Q: The target is a DUF1983 domain-containing protein, possibly just one domain of it: MKDKIYIGEVLYEVLPANTVIKIGNSTQTLYEYKNENADDVTALIDTKNFTAGYYTVVINTDGNMRISNITVIDPMAQTNRLSELQKQLDDINVIISARINNDNSQLTINNKTLIHEDLNTLMSLKNSITIQVNELKRKMKNGSTGFFKSTIHCR

The starting minibinder is: NHHHSWIRNITIKPKLVKQQIRDPIRWALDFFNYPQRVFDAIMEALEGYLDEDEEKEVEIEVEIEGEYRIRVRVRVRN

Here is the predicted structure of the unmutated complex.
């Protein structure tokens, strides 16, 4: 099983006979299935109703447990946050350009109005937001903050 | 023996740091209604092999014989 999934994916997991799979954590169970057949069954795990977060996958066949972790990601939440950060960068670039042209502009970023800020303060804010954008882009590609790098696969 | 272990092997894949290993094991054992002493035996067997900063791959063999005997062996890899 993948270590990173997006809400709405369908996961495929081959379960041997007498295998139980459970996906969840201390607060909720996302999925539970038992293969009561004598043969392998491919479970189709619909994630459309999953909640974003961090979960444990347990696959138990006759007392042989495999424990792994997954990160469930809401693609709309990450996309919306990235769009918000990029708009903040655009707004601050407008202010920086206005300051270079000796123009005093008023803009609101993060419910904070930036009036007459000096250029050093604006560049520092730009750097901070740029770091946040790069961090989020890395999360979206790798599915990983340091916390999530520990997952490899469930077998 | 008339008290058989239904846990024979626990494999944790991915590689995890120390703080990330305890909760998943506890949750899994609770789901299958294993008593606290099984969890305690596993954590005792893992003592000293886990690292807070370096991720480790863990495999655990558990044998429960009778009411009181729990044997735990662990394999820990970088």

All structures and binding effects here come from a computer model and are not measurements.

What happens on changing isoleucine 10 to tryptophan, in the binder's first strand?

A: It is a predicted loss, so the starting design remains the incumbent. The model cannot place either version on the target with confidence, which leaves no reliable contacts to explain the difference.

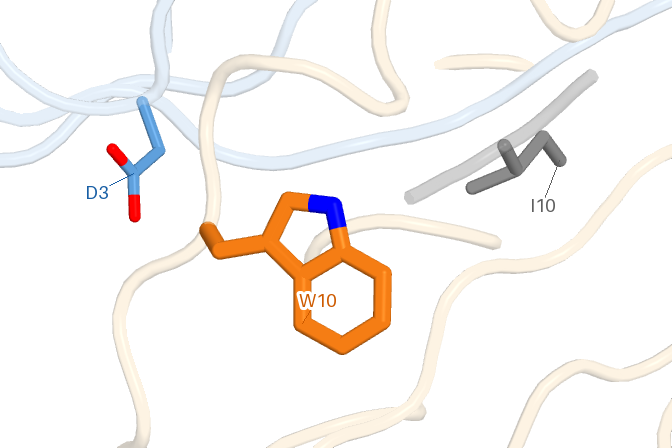
Isoleucine 10 to tryptophan, with the old binder laid onto the new pose, the old side chain in gray, the new one in orange and target Asp3 in blue. In every panel, a dashed line is a polar contact in that particular model; a bond that most other predictions lack is treated as absent in the text.

Q: What about phenylalanine 31 to serine, in the binder's first helix?

A: That brings a large predicted gain, and this design becomes the incumbent. The previously uncertain binder now takes a defined position, with the backbone of Ser31 hydrogen-bonding to target Lys22. Since that bond does not use the serine hydroxyl, the benefit may come from removing a bulky ring that keeps the helix from settling against the target.

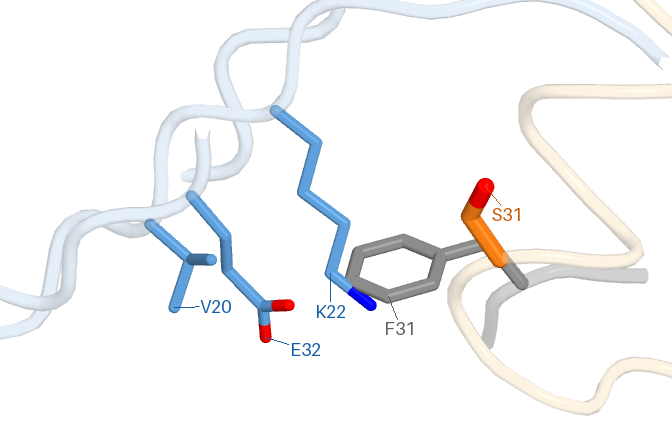
Phenylalanine 31 to serine, shown with target Val20, Lys22 and Glu32.

Q: With Ser31 in place, how does phenylalanine 32 to aspartate fare?

A: It is predicted to be very damaging, and Phe32 stays. This helix residue rests its ring against target Val20, Lys22, Val58, Asn60 and Met65, whereas the aspartate design has no dependable placement. The valines, the methionine and the lysine's carbon chain offer a largely nonpolar surface, where a short, charged side chain would probably shed water for little return.

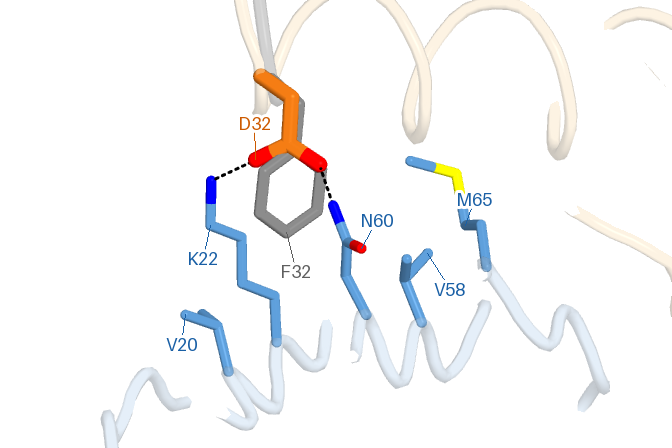
Phenylalanine 32 to aspartate, among target Val20, Lys22, Val58, Asn60 and Met65.

Q: And lysine 13 to glycine, back in the first strand?

A: This design scores below the incumbent and is set aside. Lys13 makes a backbone-to-backbone hydrogen bond with target Ile67, but Gly13 holds no lasting contact. The binder shifts, and the backbone of its Gln20 picks up a hydrogen bond to target Asn69. Glycine has the backbone atoms needed for pairing, so the likely trouble is that its flexibility loosens the strand.

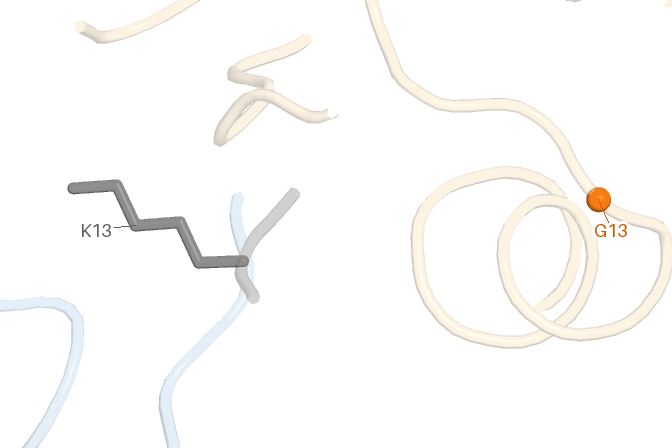
Lysine 13 to glycine, with the old binder laid onto the new pose and no target residue near enough to draw.

Q: How does lysine 13 to threonine compare?

A: It is predicted to be tolerated, with no real change, so Lys13 is retained. Thr13 preserves the backbone pairing with target Ile67, although the binder moves and its Arg8 loses a backbone bond to target Gly63. Threonine sits comfortably in strands. Taken with the glycine result, this suggests that position 13 needs to hold a strand shape more than it needs a positive charge.

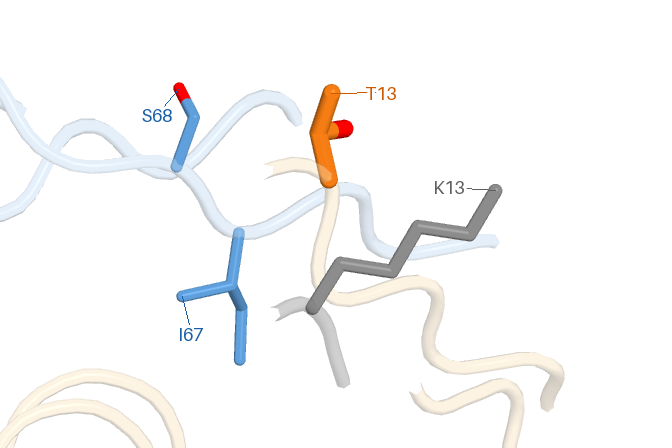
Lysine 13 to threonine, beside target Ile67 and Ser68.

Q: What does the model make of tryptophan 27 to methionine, in the first helix?

A: The result is a large predicted loss, and the incumbent stands. Trp27 lies across target Lys22, Ile23, Gly24, Asn25, Thr56 and Val58, and hydrogen-bonds to the backbone of Asn25. With methionine, the model no longer finds a convincing arrangement. Being hydrophobic is apparently not enough here: methionine lacks both the broad, flat ring and its NH donor, and this substitution cannot tell us which matters more.

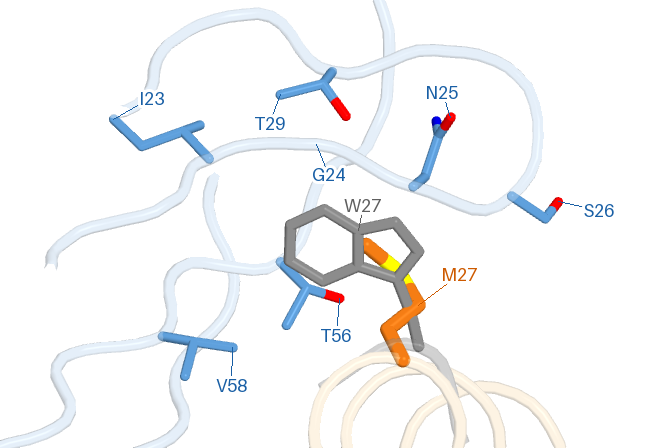
Tryptophan 27 to methionine, with the variant laid onto the earlier pose beside target Ile23, Gly24, Asn25, Ser26, Thr29, Thr56 and Val58.

Q: What follows from arginine 8 to lysine, in the first strand?

A: The substitution is predicted to be harmful and is not kept. Arg8 pairs its backbone with that of target Gly63, while Lys8 has no consistent partner and the binder sits differently. Both residues are positive and offer the same backbone groups, so the contacts do not reveal why arginine is preferred.

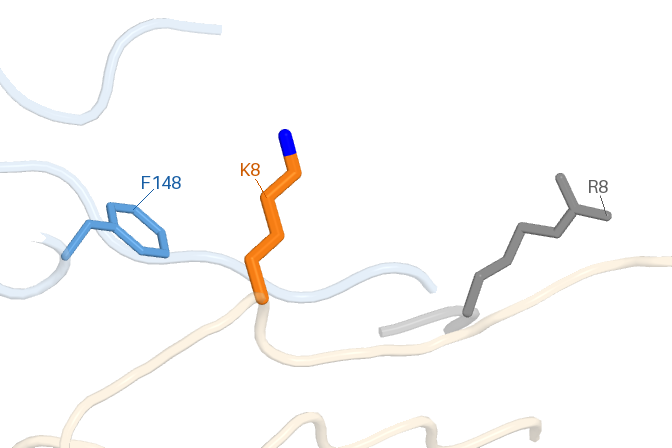
Arginine 8 to lysine, with the old binder laid onto the new pose and target Phe148 drawn.

Q: How about phenylalanine 32 to asparagine?

A: It scores far below the incumbent, so Phe32 again stays. In place of the ring's contacts with target Val20, Lys22, Val58, Asn60 and Met65, there is only an uncertain placement. Asparagine is neutral, so charge alone seems unlikely to explain the aspartate result. Both substitutions point to a need for a large nonpolar side chain.

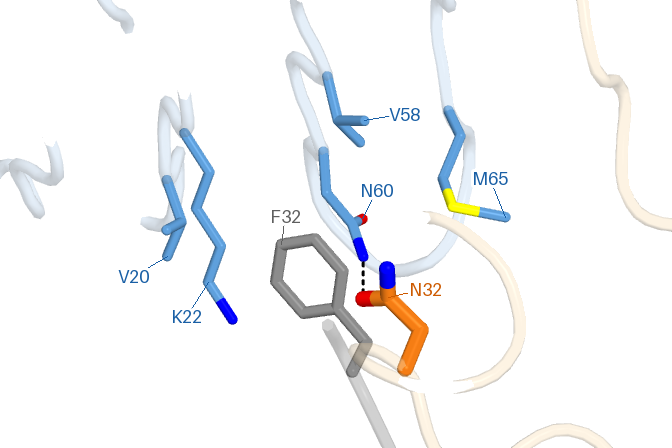
Phenylalanine 32 to asparagine, among target Val20, Lys22, Val58, Asn60 and Met65.

Q: What is the effect of proline 14 to leucine, in the first strand?

A: By the model, this design is much more likely to bind, and it takes over as the incumbent. Pro14 touches target Ser68, and Leu14 extends that contact to Asn69. Elsewhere, binder Ile12 now meets target Ile67, binder Arg8 trades its backbone bond with target Gly63 for close packing, and binder Ser31 bonds to target Lys22 through its side chain instead of its backbone. Leucine plausibly offers more nonpolar surface while relieving the constraint that proline puts on a strand.

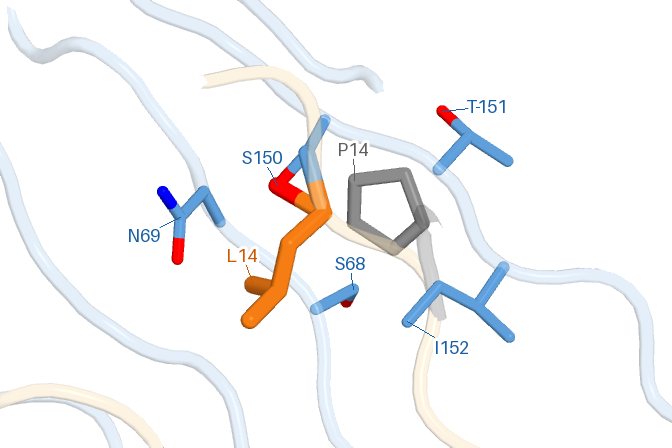
Proline 14 to leucine, shown with target Ser68, Asn69, Ser150, Thr151 and Ile152.

Q: On the design carrying Leu14 and Ser31, what does proline 24 to serine do?

A: It is predicted to be helpful and is carried into a new incumbent. Pro24, in the first helix, leans against target Thr56. Ser24 keeps that contact and adds a hydrogen bond to the same residue. A small hydroxyl side chain is a natural partner for threonine, which may account for the improvement.

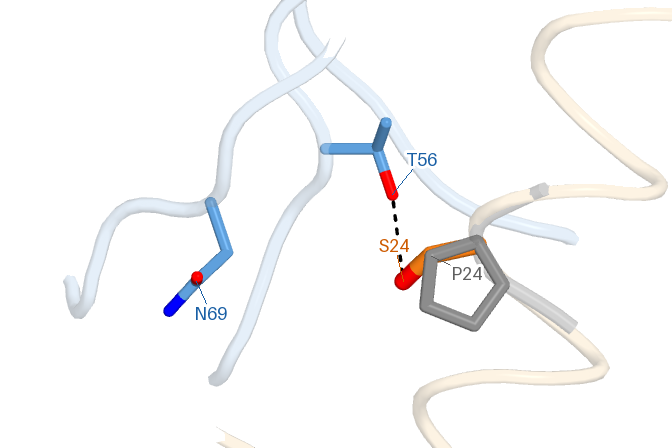
Proline 24 to serine, shown with target Thr56 and Asn69.

Q: And tryptophan 6 to lysine, in a loop of the binder?

A: That is predicted to be harmless but no improvement, so Trp6 remains. Neither residue keeps up any contact with the target, which probably explains why such a different side chain matters so little.

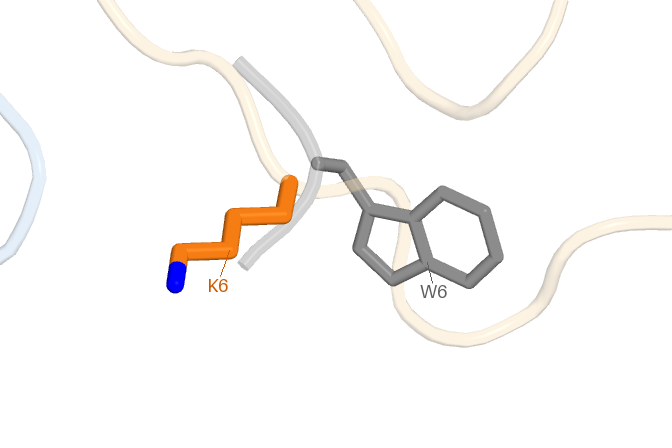
Tryptophan 6 to lysine, with no target residue near enough to draw.

Q: How does threonine 11 to asparagine fare, in the first strand?

A: It scores about level with the incumbent and is not adopted. Both residues form backbone-to-backbone hydrogen bonds with target Met65 and Ile67. This is how neighboring strands pair in a sheet, and it appears to leave some freedom in the choice of side chain.

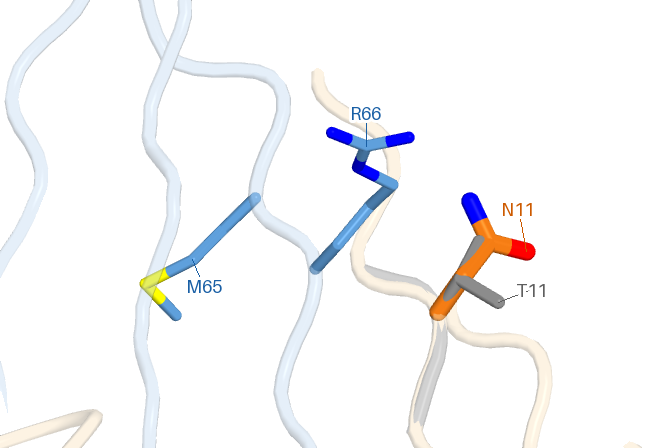
Threonine 11 to asparagine, beside target Met65 and Arg66.

Q: What about serine 24 to aspartate?

A: This is a predicted loss, so Ser24 is kept. Asp24 still hydrogen-bonds to target Thr56 but no longer fits snugly against it. Binder Trp27 gains contact with target Ser26 and loses Ile23, and binder Tyr34 gains a hydrogen bond to target Asn60. In the binder's strand, Ile10 and Leu16 part from target Ile67 and Asn69, respectively. The larger, charged group seems to disturb the fit more than the new contacts can repay. Of proline, serine and aspartate, only serine combines close packing with the hydrogen bond.

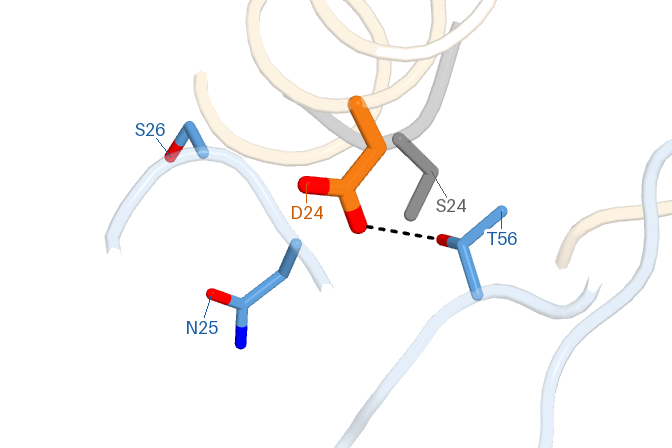
Serine 24 to aspartate, shown with target Asn25, Ser26 and Thr56.

Q: What comes of lysine 15 to histidine, in the first strand?

A: The predicted effect is neutral, and the incumbent keeps Lys15. Either residue hydrogen-bonds to target Asn69 through its own backbone, so the lysine side chain appears dispensable for this contact.

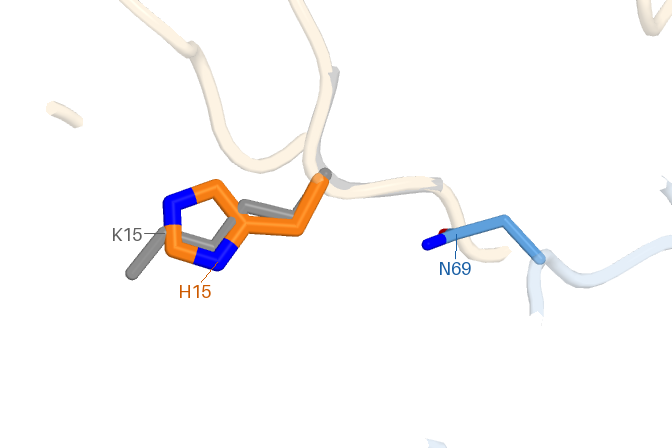
Lysine 15 to histidine, beside target Asn69.

Q: And threonine 11 to phenylalanine?

A: It is predicted to be tolerated, with no clear advantage, so Thr11 stays. The backbone bonds to target Met65 and Ile67 persist, and the ring also lies against target Arg66. That added contact brings no evident benefit. With threonine, asparagine and phenylalanine all faring alike, the backbone probably does the work here.

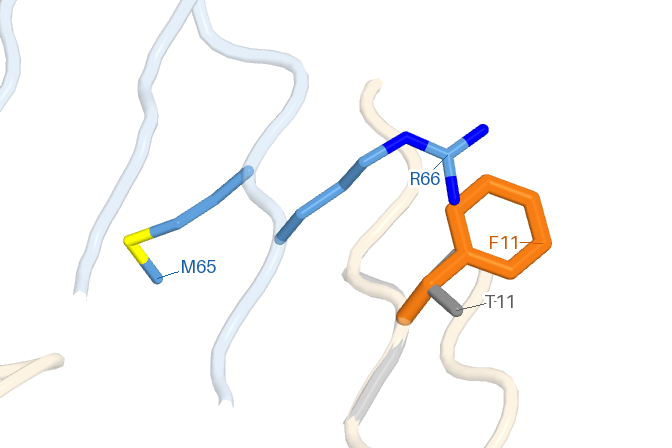
Threonine 11 to phenylalanine, beside target Met65 and Arg66.

Q: What happens with leucine 14 to lysine?

A: The design is far less likely to bind, by the model, and Leu14 is retained. Leucine nestles against target Ser68 and Asn69, whereas lysine finds no stable contact and the binder adopts a different pose. Simply being rid of proline therefore seems insufficient. The position appears to favor a nonpolar side chain over a long, charged one.

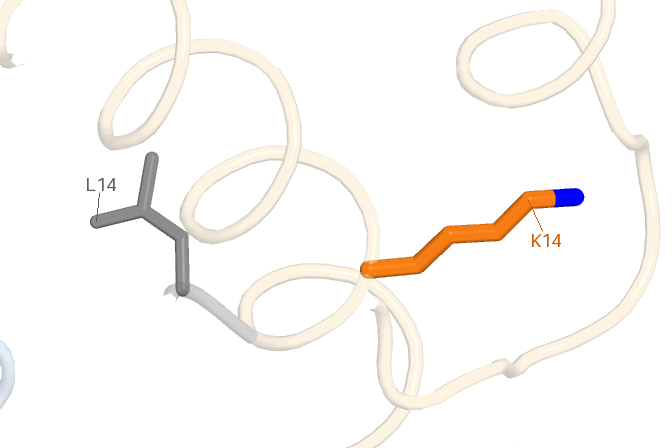
Leucine 14 to lysine, with the old binder laid onto the new pose and no target residue near enough to draw.

Q: Which design comes out best overall?

A: It is the one combining proline 14 to leucine, proline 24 to serine and phenylalanine 31 to serine. It scores far above the start, and its interface is predicted with confidence.

Its sequence is: NHHHSWIRNITIKLKLVKQQIRDSIRWALDSFNYPQRVFDAIMEALEGYLDEDEEKEVEIEVEIEGEYRIRVRVRVRN

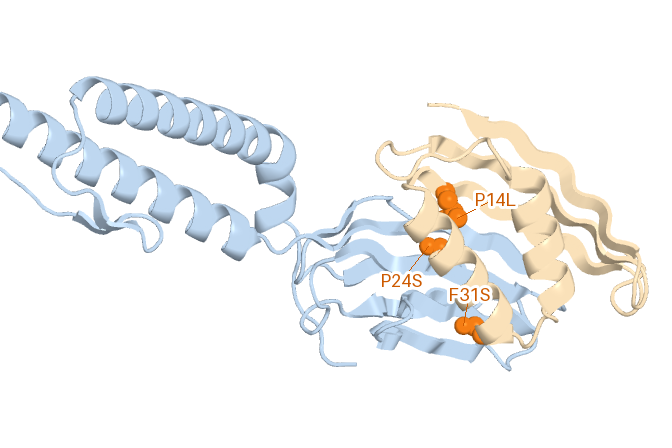
The whole final complex, with the target in pale blue, the binder in pale orange and the side chains that differ from the start as orange spheres.

Q: What does this target want from a binder?

A: The predictions favor a strand and a helix working together. Binder residues 8 to 16 run alongside target Gly63 to Asn69, held by backbone hydrogen bonds from Asn9, Thr11, Lys13 and Lys15. Positions 11, 13 and 15 allow some variety in their side chains. Between these residues, nonpolar side chains supply the packing: Ile10 against target Met65 and Ile67, Ile12 against Ile67, and Leu14 against Ser68 and Asn69. Arginine is preferred to lysine at 8, for unclear reasons.

On the helix, the model favors large aromatics alongside small residues. Trp27 covers target Lys22 to Asn25 along with Thr56 and Val58, and Phe32 occupies the patch around target Val20, Val58 and Met65. Serines at 24 and 31 fit closely and hydrogen-bond to target Thr56 and Lys22, respectively.

The predictions argue most strongly against giving up the aromatic rings at 27 and 32, and against phenylalanine at 31 or lysine or proline at 14. They also disfavor glycine at 13, aspartate or proline at 24 and, with no reliable structure to explain it, tryptophan at 10.